The starting design was a nanobody modelled against a largely helical face of the tRNA(fMet)-specific endonuclease VapC.

Target sequence: MIYVLDTHVLIWYFIGSKRLKRKLREKIEEVRNAGGRLLVPTIVLAEALAIAEKGKVKFDFQDMYQLIKNESEFEIISFSPEILEEVLHTQIPEIHDRIIVATAKFYKAWILTKDKIIRESGEVEKL

Starting nanobody: QVQLQESGGGLVQPGGSLRLSCAASGTFDEYAILGWYRQAPGKERELVASIFSGGITRYAESVEGRFTISRDNVKNTLYLQMNSLKPEDTAMYYCRDFTSKSWGQGTQVTVSS

Structure prediction before any mutation:
Amino acid sequence: MIYVLDTHVLIWYFIGSKRLKRKLREKIEEVRNAGGRLLVPTIVLAEALAIAEKGKVKFDFQDMYQLIKNESEFEIISFSPEILEEVLHTQIPEIHDRIIVATAKFYKAWILTKDKIIRESGEVEKL
Amino acid sequence: QVQLQESGGGLVQPGGSLRLSCAASGTFDEYAILGWYRQAPGKERELVASIFSGGITRYAESVEGRFTISRDNVKNTLYLQMNSLKPEDTAMYYCRDFTSKSWGQGTQVTVSS
Repeated sequence: MIYVLDTHVLIWYFIGSKRLKRKLREKIEEVRNAGGRLLVPTIVLAEALAIAEKGKVKFDFQDMYQLIKNESEFEIISFSPEILEEVLHTQIPEIHDRIIVATAKFYKAWILTKDKIIRESGEVEKL
Repeated sequence: QVQLQESGGGLVQPGGSLRLSCAASGTFDEYAILGWYRQAPGKERELVASIFSGGITRYAESVEGRFTISRDNVKNTLYLQMNSLKPEDTAMYYCRDFTSKSWGQGTQVTVSS
């Protein structure tokens, strides 16, 4: 089973935040323990960088990025023309969320998200 | 903000063992991700071991099988057990909460005859 992490889920996992619901944290742990696949779109990394630079959430982006690069369960996924084709057929108002959802659709992945708009969209399987 | 202080370094012969300790000034967050880093003179700092929620541990390839990271939630202490030490393990070792933006003083490990 393949899972895509949205930006806040990724950040909350790495900083140990209690804002990450237990169900989502347990799924990440389960996937990592089984040697599964956690997809991290480059748009998610760009958003995480912006969040770190604005200081709304205190964390070291470089530490998080190095961990992601060094852990086999995490796969960084580029925003490609093929994913852009999927974006054209994805009905999510905000463009960054739309790209994340389209990435999940392209890989036939589930999405790990708390975003109500994504969860209620019917565009992609969600936990 | 929890402050972390490293200890337990020293001089040891090749093949020897050391246990590094990292004391917290308060309680670790239940889900905190903690790590040990090292930096040899003239080299970049590298992540050596990390411990995640749910008991997940990860190691750099160069130390896998020789080093063990663990945490004691009662003592609020992070450990690095280092066995079968080699001269190339010589470095300043640092512990870190991944939410921290600062580094401590570290503890020196020197492996030499």

No binder here was made or assayed; all structures and outcomes are predictions. Numbering is sequential along each chain, not by an antibody scheme.

In the binder's CDR2, F52 lay against target Y13, F14, R32 and L67, while S53 and the G54 backbone hydrogen-bonded to target E29. CDR1 reached target F14, G16, K18 and R25. In CDR3, R96 formed salt bridges with target D60 and D63, and F98 joined framework L47 against target L67.

Trial 1 made the replacement F52D, removing the ring that met target Y13, F14, R32 and L67. The prediction was a large setback. No reliable pose emerged, probably because a small, charged side chain suits this mostly hydrophobic patch poorly.

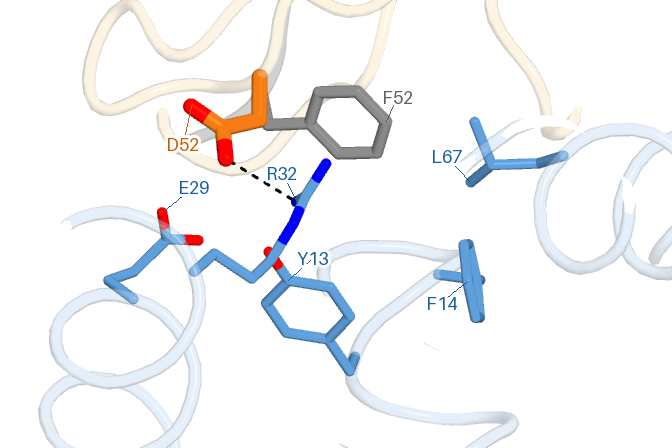
F52D near target Y13, F14, R32 and L67, with the old side chain gray, the new one orange and target residues blue. Dashes in these pictures mark polar contacts in a single prediction; a bond that most other predictions lack is treated as absent in the text.

Trial 2 tried I33T in CDR1, where isoleucine touched target F14. Computed against the running best, the outcome was positive for binding, and T33 was kept. It hydrogen-bonded to the target F14 backbone through both side chain and backbone, suggesting that a small polar residue fits here. Binder F98 also gained a backbone hydrogen bond with target D60.

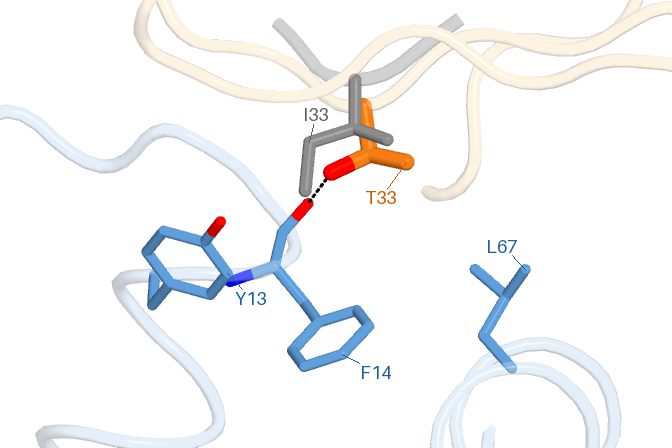
I33T beside target Y13, F14 and L67.

Trial 3, S53A, removed a hydroxyl that by then hydrogen-bonded to target R25 and E29. On this target it was a probable impairment. The variant could not be placed with confidence; those bonds may help anchor CDR2.

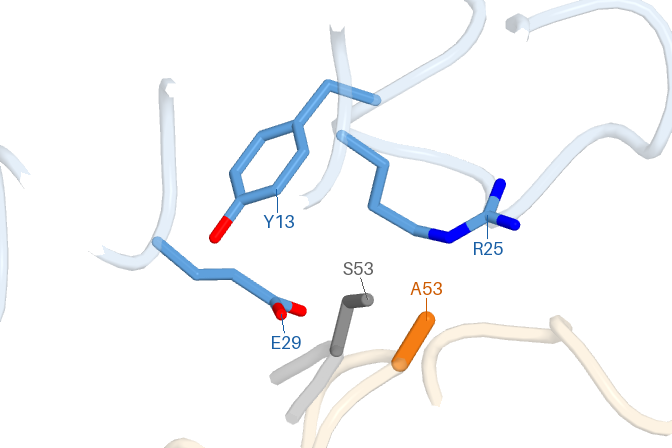
S53A beside target Y13, R25 and E29.

Trial 4 made I56Y in CDR2, where isoleucine rested on target R32 and N33. Predicted binding was far lower. The pose was uncertain, and the ring may have been too bulky for the site.

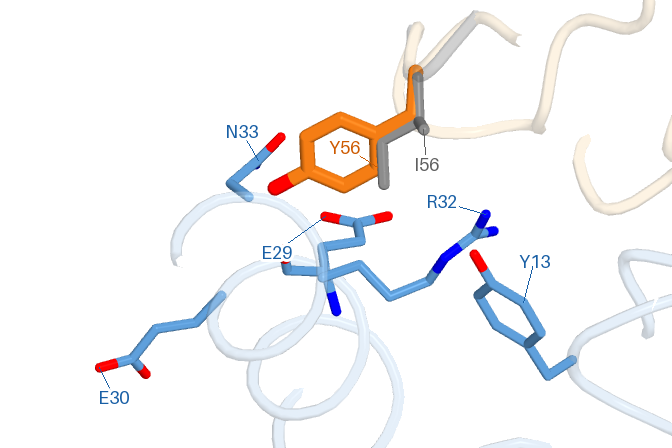
I56Y overlaid on the earlier pose, near target E29, R32 and N33.

Trial 5, F98K, changed a residue that contacted target D63 and L67 and shared a backbone hydrogen bond with D60. Modelled affinity fell sharply. No dependable pose remained, suggesting that a positive charge, even near acids, could not substitute for the ring's packing.

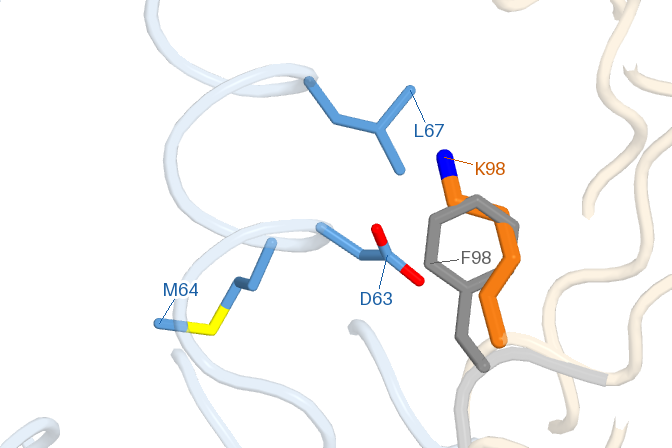
F98K overlaid on the earlier pose, near target D63, M64 and L67.

Trial 6 combined Y31F+T33I+T99W. Y31 had touched target G16 and R25, T33 the F14 backbone, and T99 target I15. In sum, it was a large predicted setback, with no settled pose. Undoing the helpful threonine probably contributed, though the three effects were not separated.

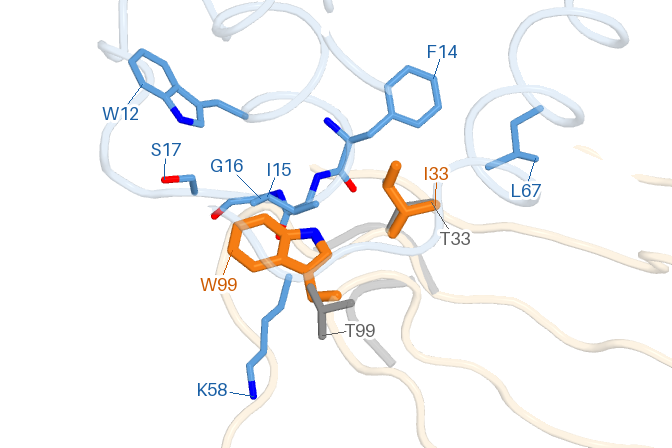
T99W and T33I overlaid on the earlier pose, near target F14, I15 and G16.

Trial 7 tried T33F, again at the residue bonded to the target F14 backbone. Against the running best, the computed outcome was strongly negative. The binder had no clear placement; phenylalanine lacks the hydroxyl and may have crowded the target backbone.

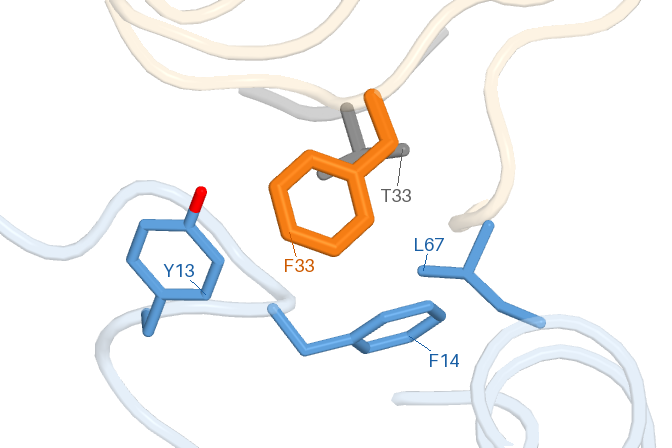
T33F beside target Y13, F14 and L67.

Trial 8, I56N, made the side chain against target R32 and N33 polar. The prediction was a severe impairment, without a trustworthy pose. Taken with I56Y, this suggested a preference for a medium-sized aliphatic residue.

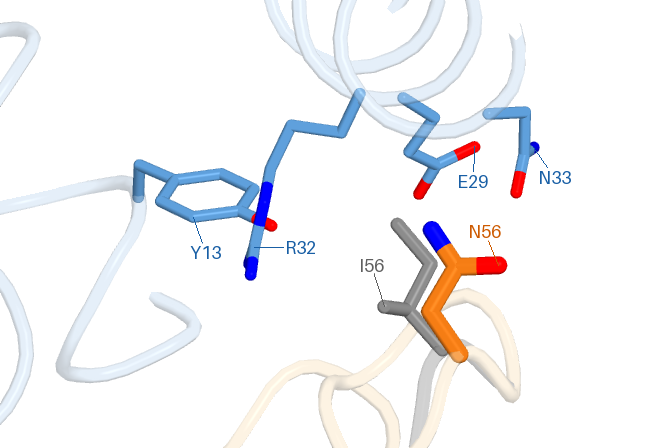
I56N overlaid on the earlier pose, near target E29, R32 and N33.

Trial 9 made R58H in CDR2. The arginine formed salt bridges with target E71 and E73 but lay near the like-charged target R32. Predicted binding was far higher, and H58 joined T33 in the running best. In a shifted pose, histidine touched target L67 and E71 and hydrogen-bonded to the latter. The binder's T33 backbone switched partners from target F14 to I15, and binder Y37 settled against target D63. Relief of charge repulsion, together with the new seating, plausibly outweighed the lost salt bridges.

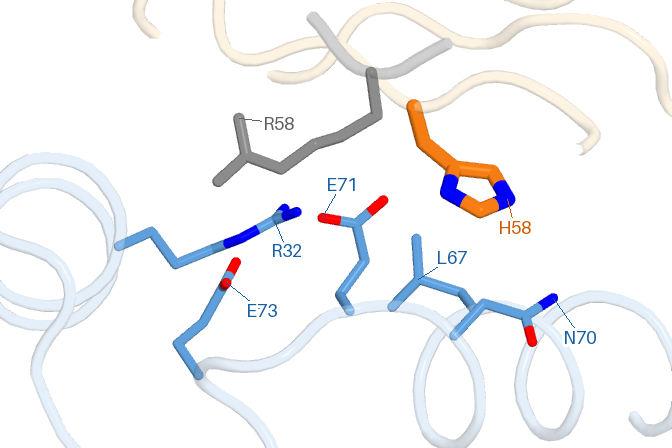
R58H among target R32, L67, E71 and E73.

Trial 10, D29S, removed a CDR1 acid that formed a salt bridge with target K18. Modelled affinity fell. Serine hydrogen-bonded to the target G16 backbone instead, while binder T33 lost its hold on target I15 and binder Y37 its packing against target D63. The new bond apparently did not repay these losses.

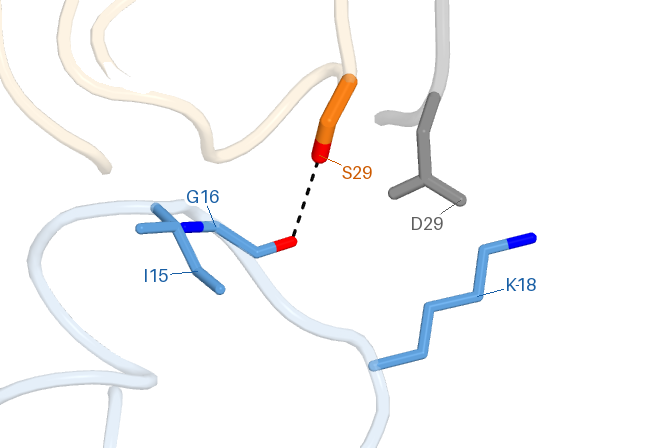
D29S beside target I15, G16 and K18.

Trial 11 tried Y31V, shrinking a residue that leaned on target R25. The predicted change was about neutral, and it was not adopted. Valine still reached R25, so the ring seemed dispensable.

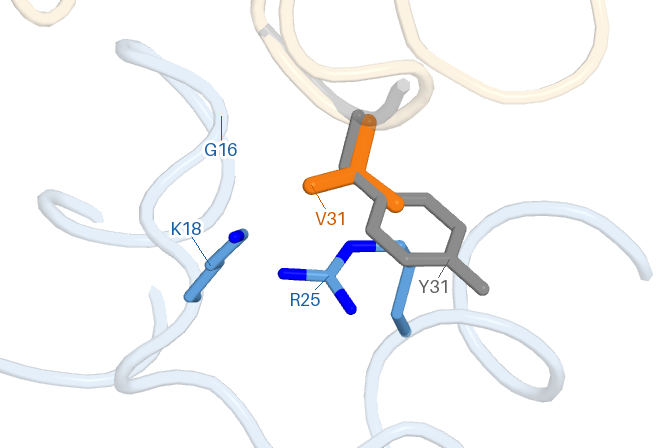
Y31V beside target G16, K18 and R25.

Trial 12, D29N, exchanged the acid paired with target K18 for a similarly shaped amide. Compared with the running best, the computed effect on binding was negative. The pose shifted, asparagine bonded to the target G16 backbone, and the same binder T33 and Y37 contacts disappeared as with serine. Both results suggested that the charge helped seat this version of the binder.

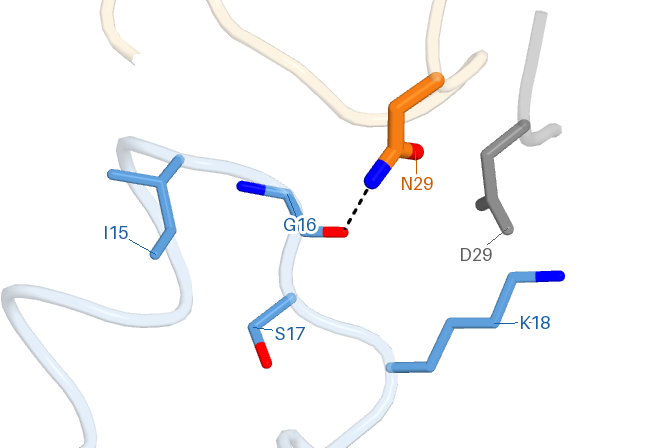
D29N beside target G16, S17 and K18.

Trial 13 combined D29S+Y31V+S50P. D29 had paired with target K18 and Y31 had touched R25, whereas S50 in CDR2 had no consistent partner. It was a probable improvement, and all three were carried forward. P50 met target L67, V31 reached target K18 and R25, and S29 only grazed target G16 and K18. Binder L47 gained target N70 and binder F52 gained R32 and E71, while binder Y37 and L47 left target D63. Since D29S alone had hurt and Y31V was neutral, proline was a plausible contributor, but it was never tried alone and the gain may have needed the combination.

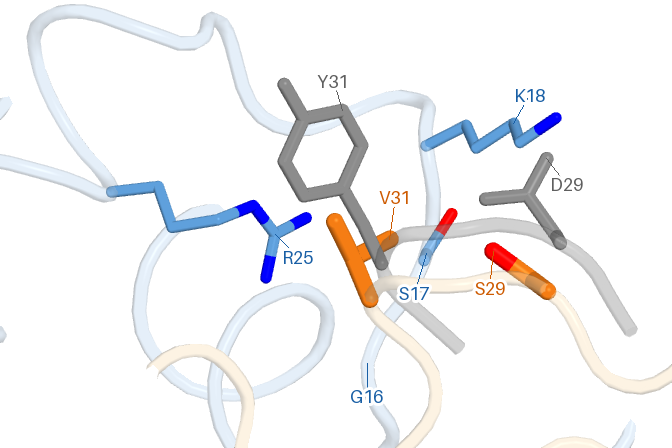
Y31V and D29S beside target G16, K18 and R25.

Trial 14 made V31W+F52Y+I56N. V31 had touched target K18 and R25, F52 the patch around F14 and L67, and I56 target E29 and R32. Expected binding was much lower. W31 kept the same partners, Y52 hydrogen-bonded to target E71 but lost L67, and N56 bonded to target E29 and N33. Binder T33 lost its backbone bond to target I15. The added polar bonds may not have covered the cost of shedding water and hydrophobic contact, although no single replacement could be blamed.

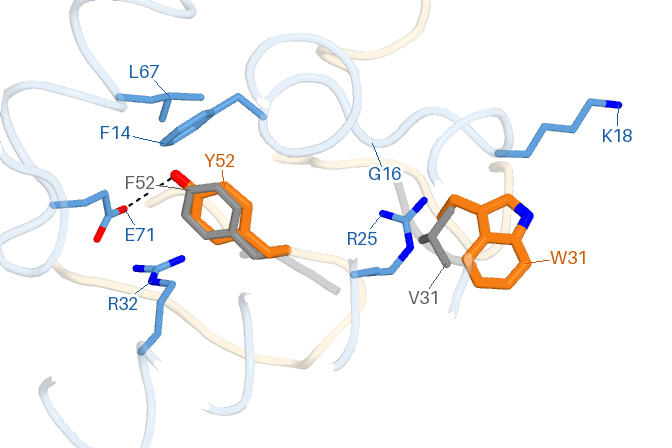
F52Y and V31W among target F14, K18, R25, L67 and E71.

Trial 15 tried F52V+G54L+F98Y. F52 had covered the target F14 patch, G54 had brushed target E29, and F98 had rested on target I15 and L67. Predicted affinity dropped steeply, leaving no credible pose. Altering both rings at L67 may have hurt, but so might the added bulk at binder position 54.

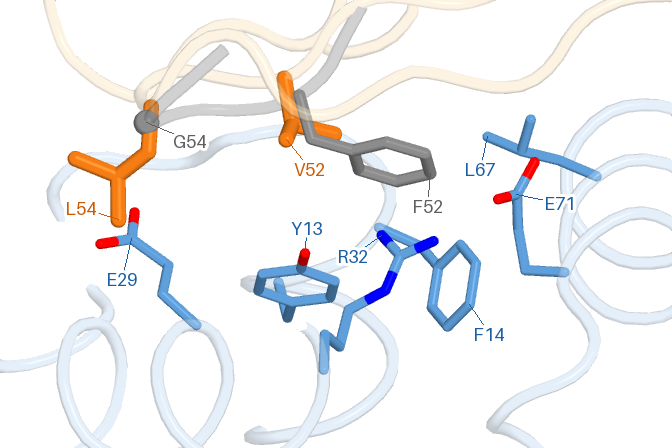
F52V and G54L overlaid on the earlier pose, near target F14, E29 and L67.

Trial 16, R96T, removed the salt bridge to target D63. The computed result was a major setback. The pose was unresolved, consistent with a short, neutral side chain being unable to replace that charged anchor.

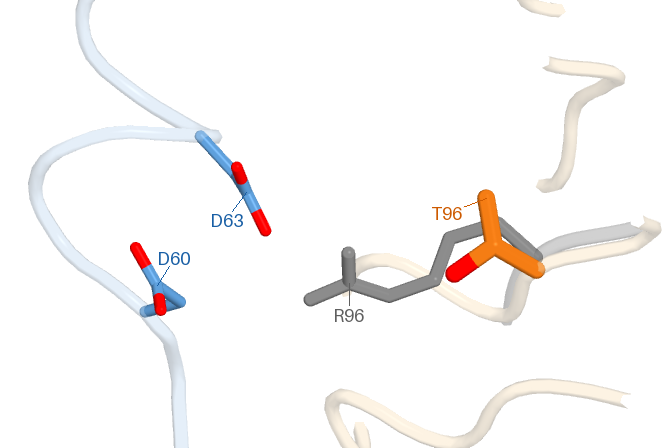
R96T overlaid on the earlier pose, near target D60 and D63.

Trial 17 made T33Y, where threonine bonded to the backbones of target F14 and I15. Against the running best, the prediction was strongly negative for binding. As with phenylalanine, no reliable pose emerged, pointing to too little room for a ring, even one bearing a hydroxyl.

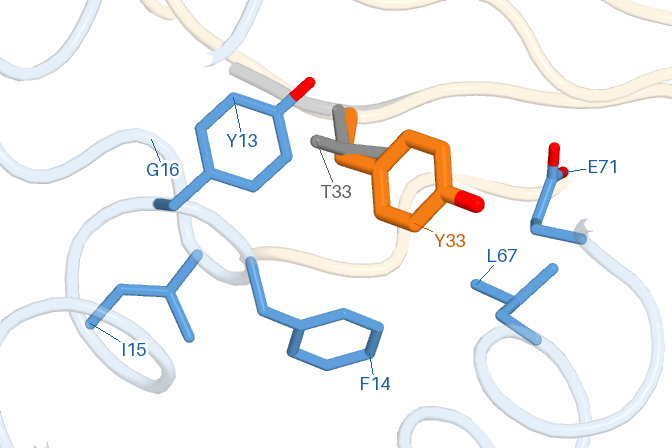
T33Y beside target F14, I15 and G16.

Trial 18 combined S29Y+T33Q+F52L. S29 had skimmed target G16 and K18, T33 had held the target F14 and I15 backbones, and F52 had covered the neighbouring hydrophobic patch. A severe impairment was predicted. With the placement uncertain, contacts could not show which replacement was responsible.

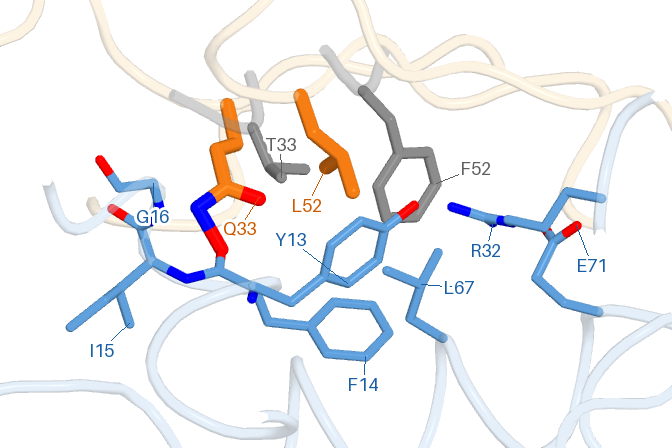
F52L and T33Q among target Y13, F14, I15 and L67.

Trial 19, G54P, replaced a glycine in only faint contact with target E29. Modelled binding was far lower. Proline pressed against E29, but binder S53 lost its hydrogen bond to that residue, and binder L47 and F52 lost target N70 and E71, respectively. Contacts gained with target D63 and I15 did not compensate. Proline's restricted backbone probably disturbed the CDR2 turn.

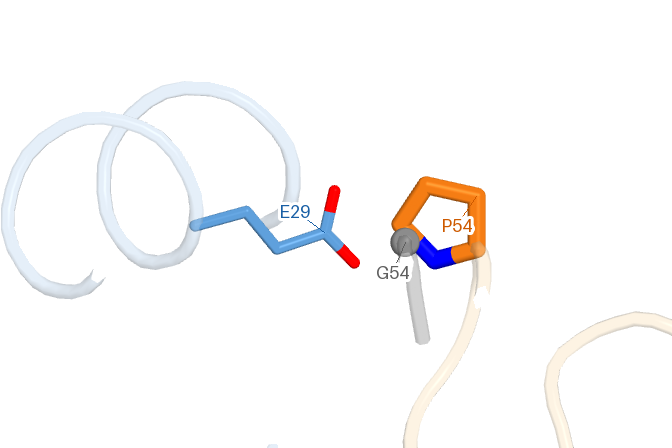
G54P beside target E29.

The best design overall came from trial 13. It carried D29S+Y31V+I33T+S50P+R58H, had a confidently modelled interface, and was predicted to bind far better than the start.

Its sequence: QVQLQESGGGLVQPGGSLRLSCAASGTFSEVATLGWYRQAPGKERELVAPIFSGGITHYAESVEGRFTISRDNVKNTLYLQMNSLKPEDTAMYYCRDFTSKSWGQGTQVTVSS

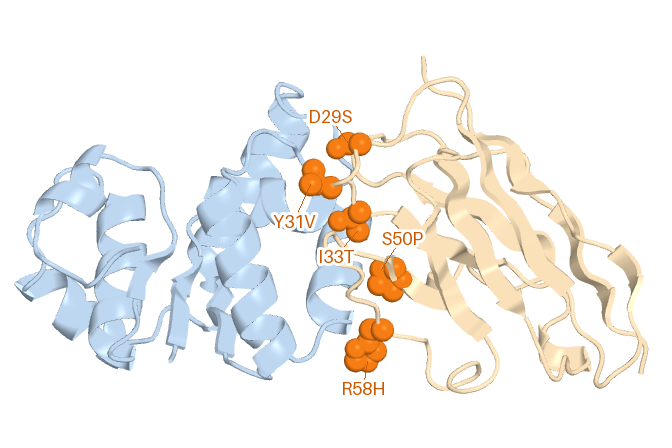
The whole final complex, with the target pale blue, the binder pale orange and side chains that differ from the start as orange spheres.

The predictions favored a binder with phenylalanines at 52 and 98 over the hydrophobic surface formed by target Y13, F14, I15 and L67, and isoleucine at 56 against target R32. Around these, they favored specific polar anchors: a small threonine at 33 for the target backbone, serine at 53 for target E29, and arginine at 96 for target D63. At 58, near target R32 and E71, histidine was much preferred to arginine. Position 31 accepted valine, while P50 and S29 were supported only in combination with it. The predictions argued against aromatic rings at 33, charged replacements at 52 or 98, tyrosine or asparagine at 56, proline at 54, and removing the acid at 29 on its own.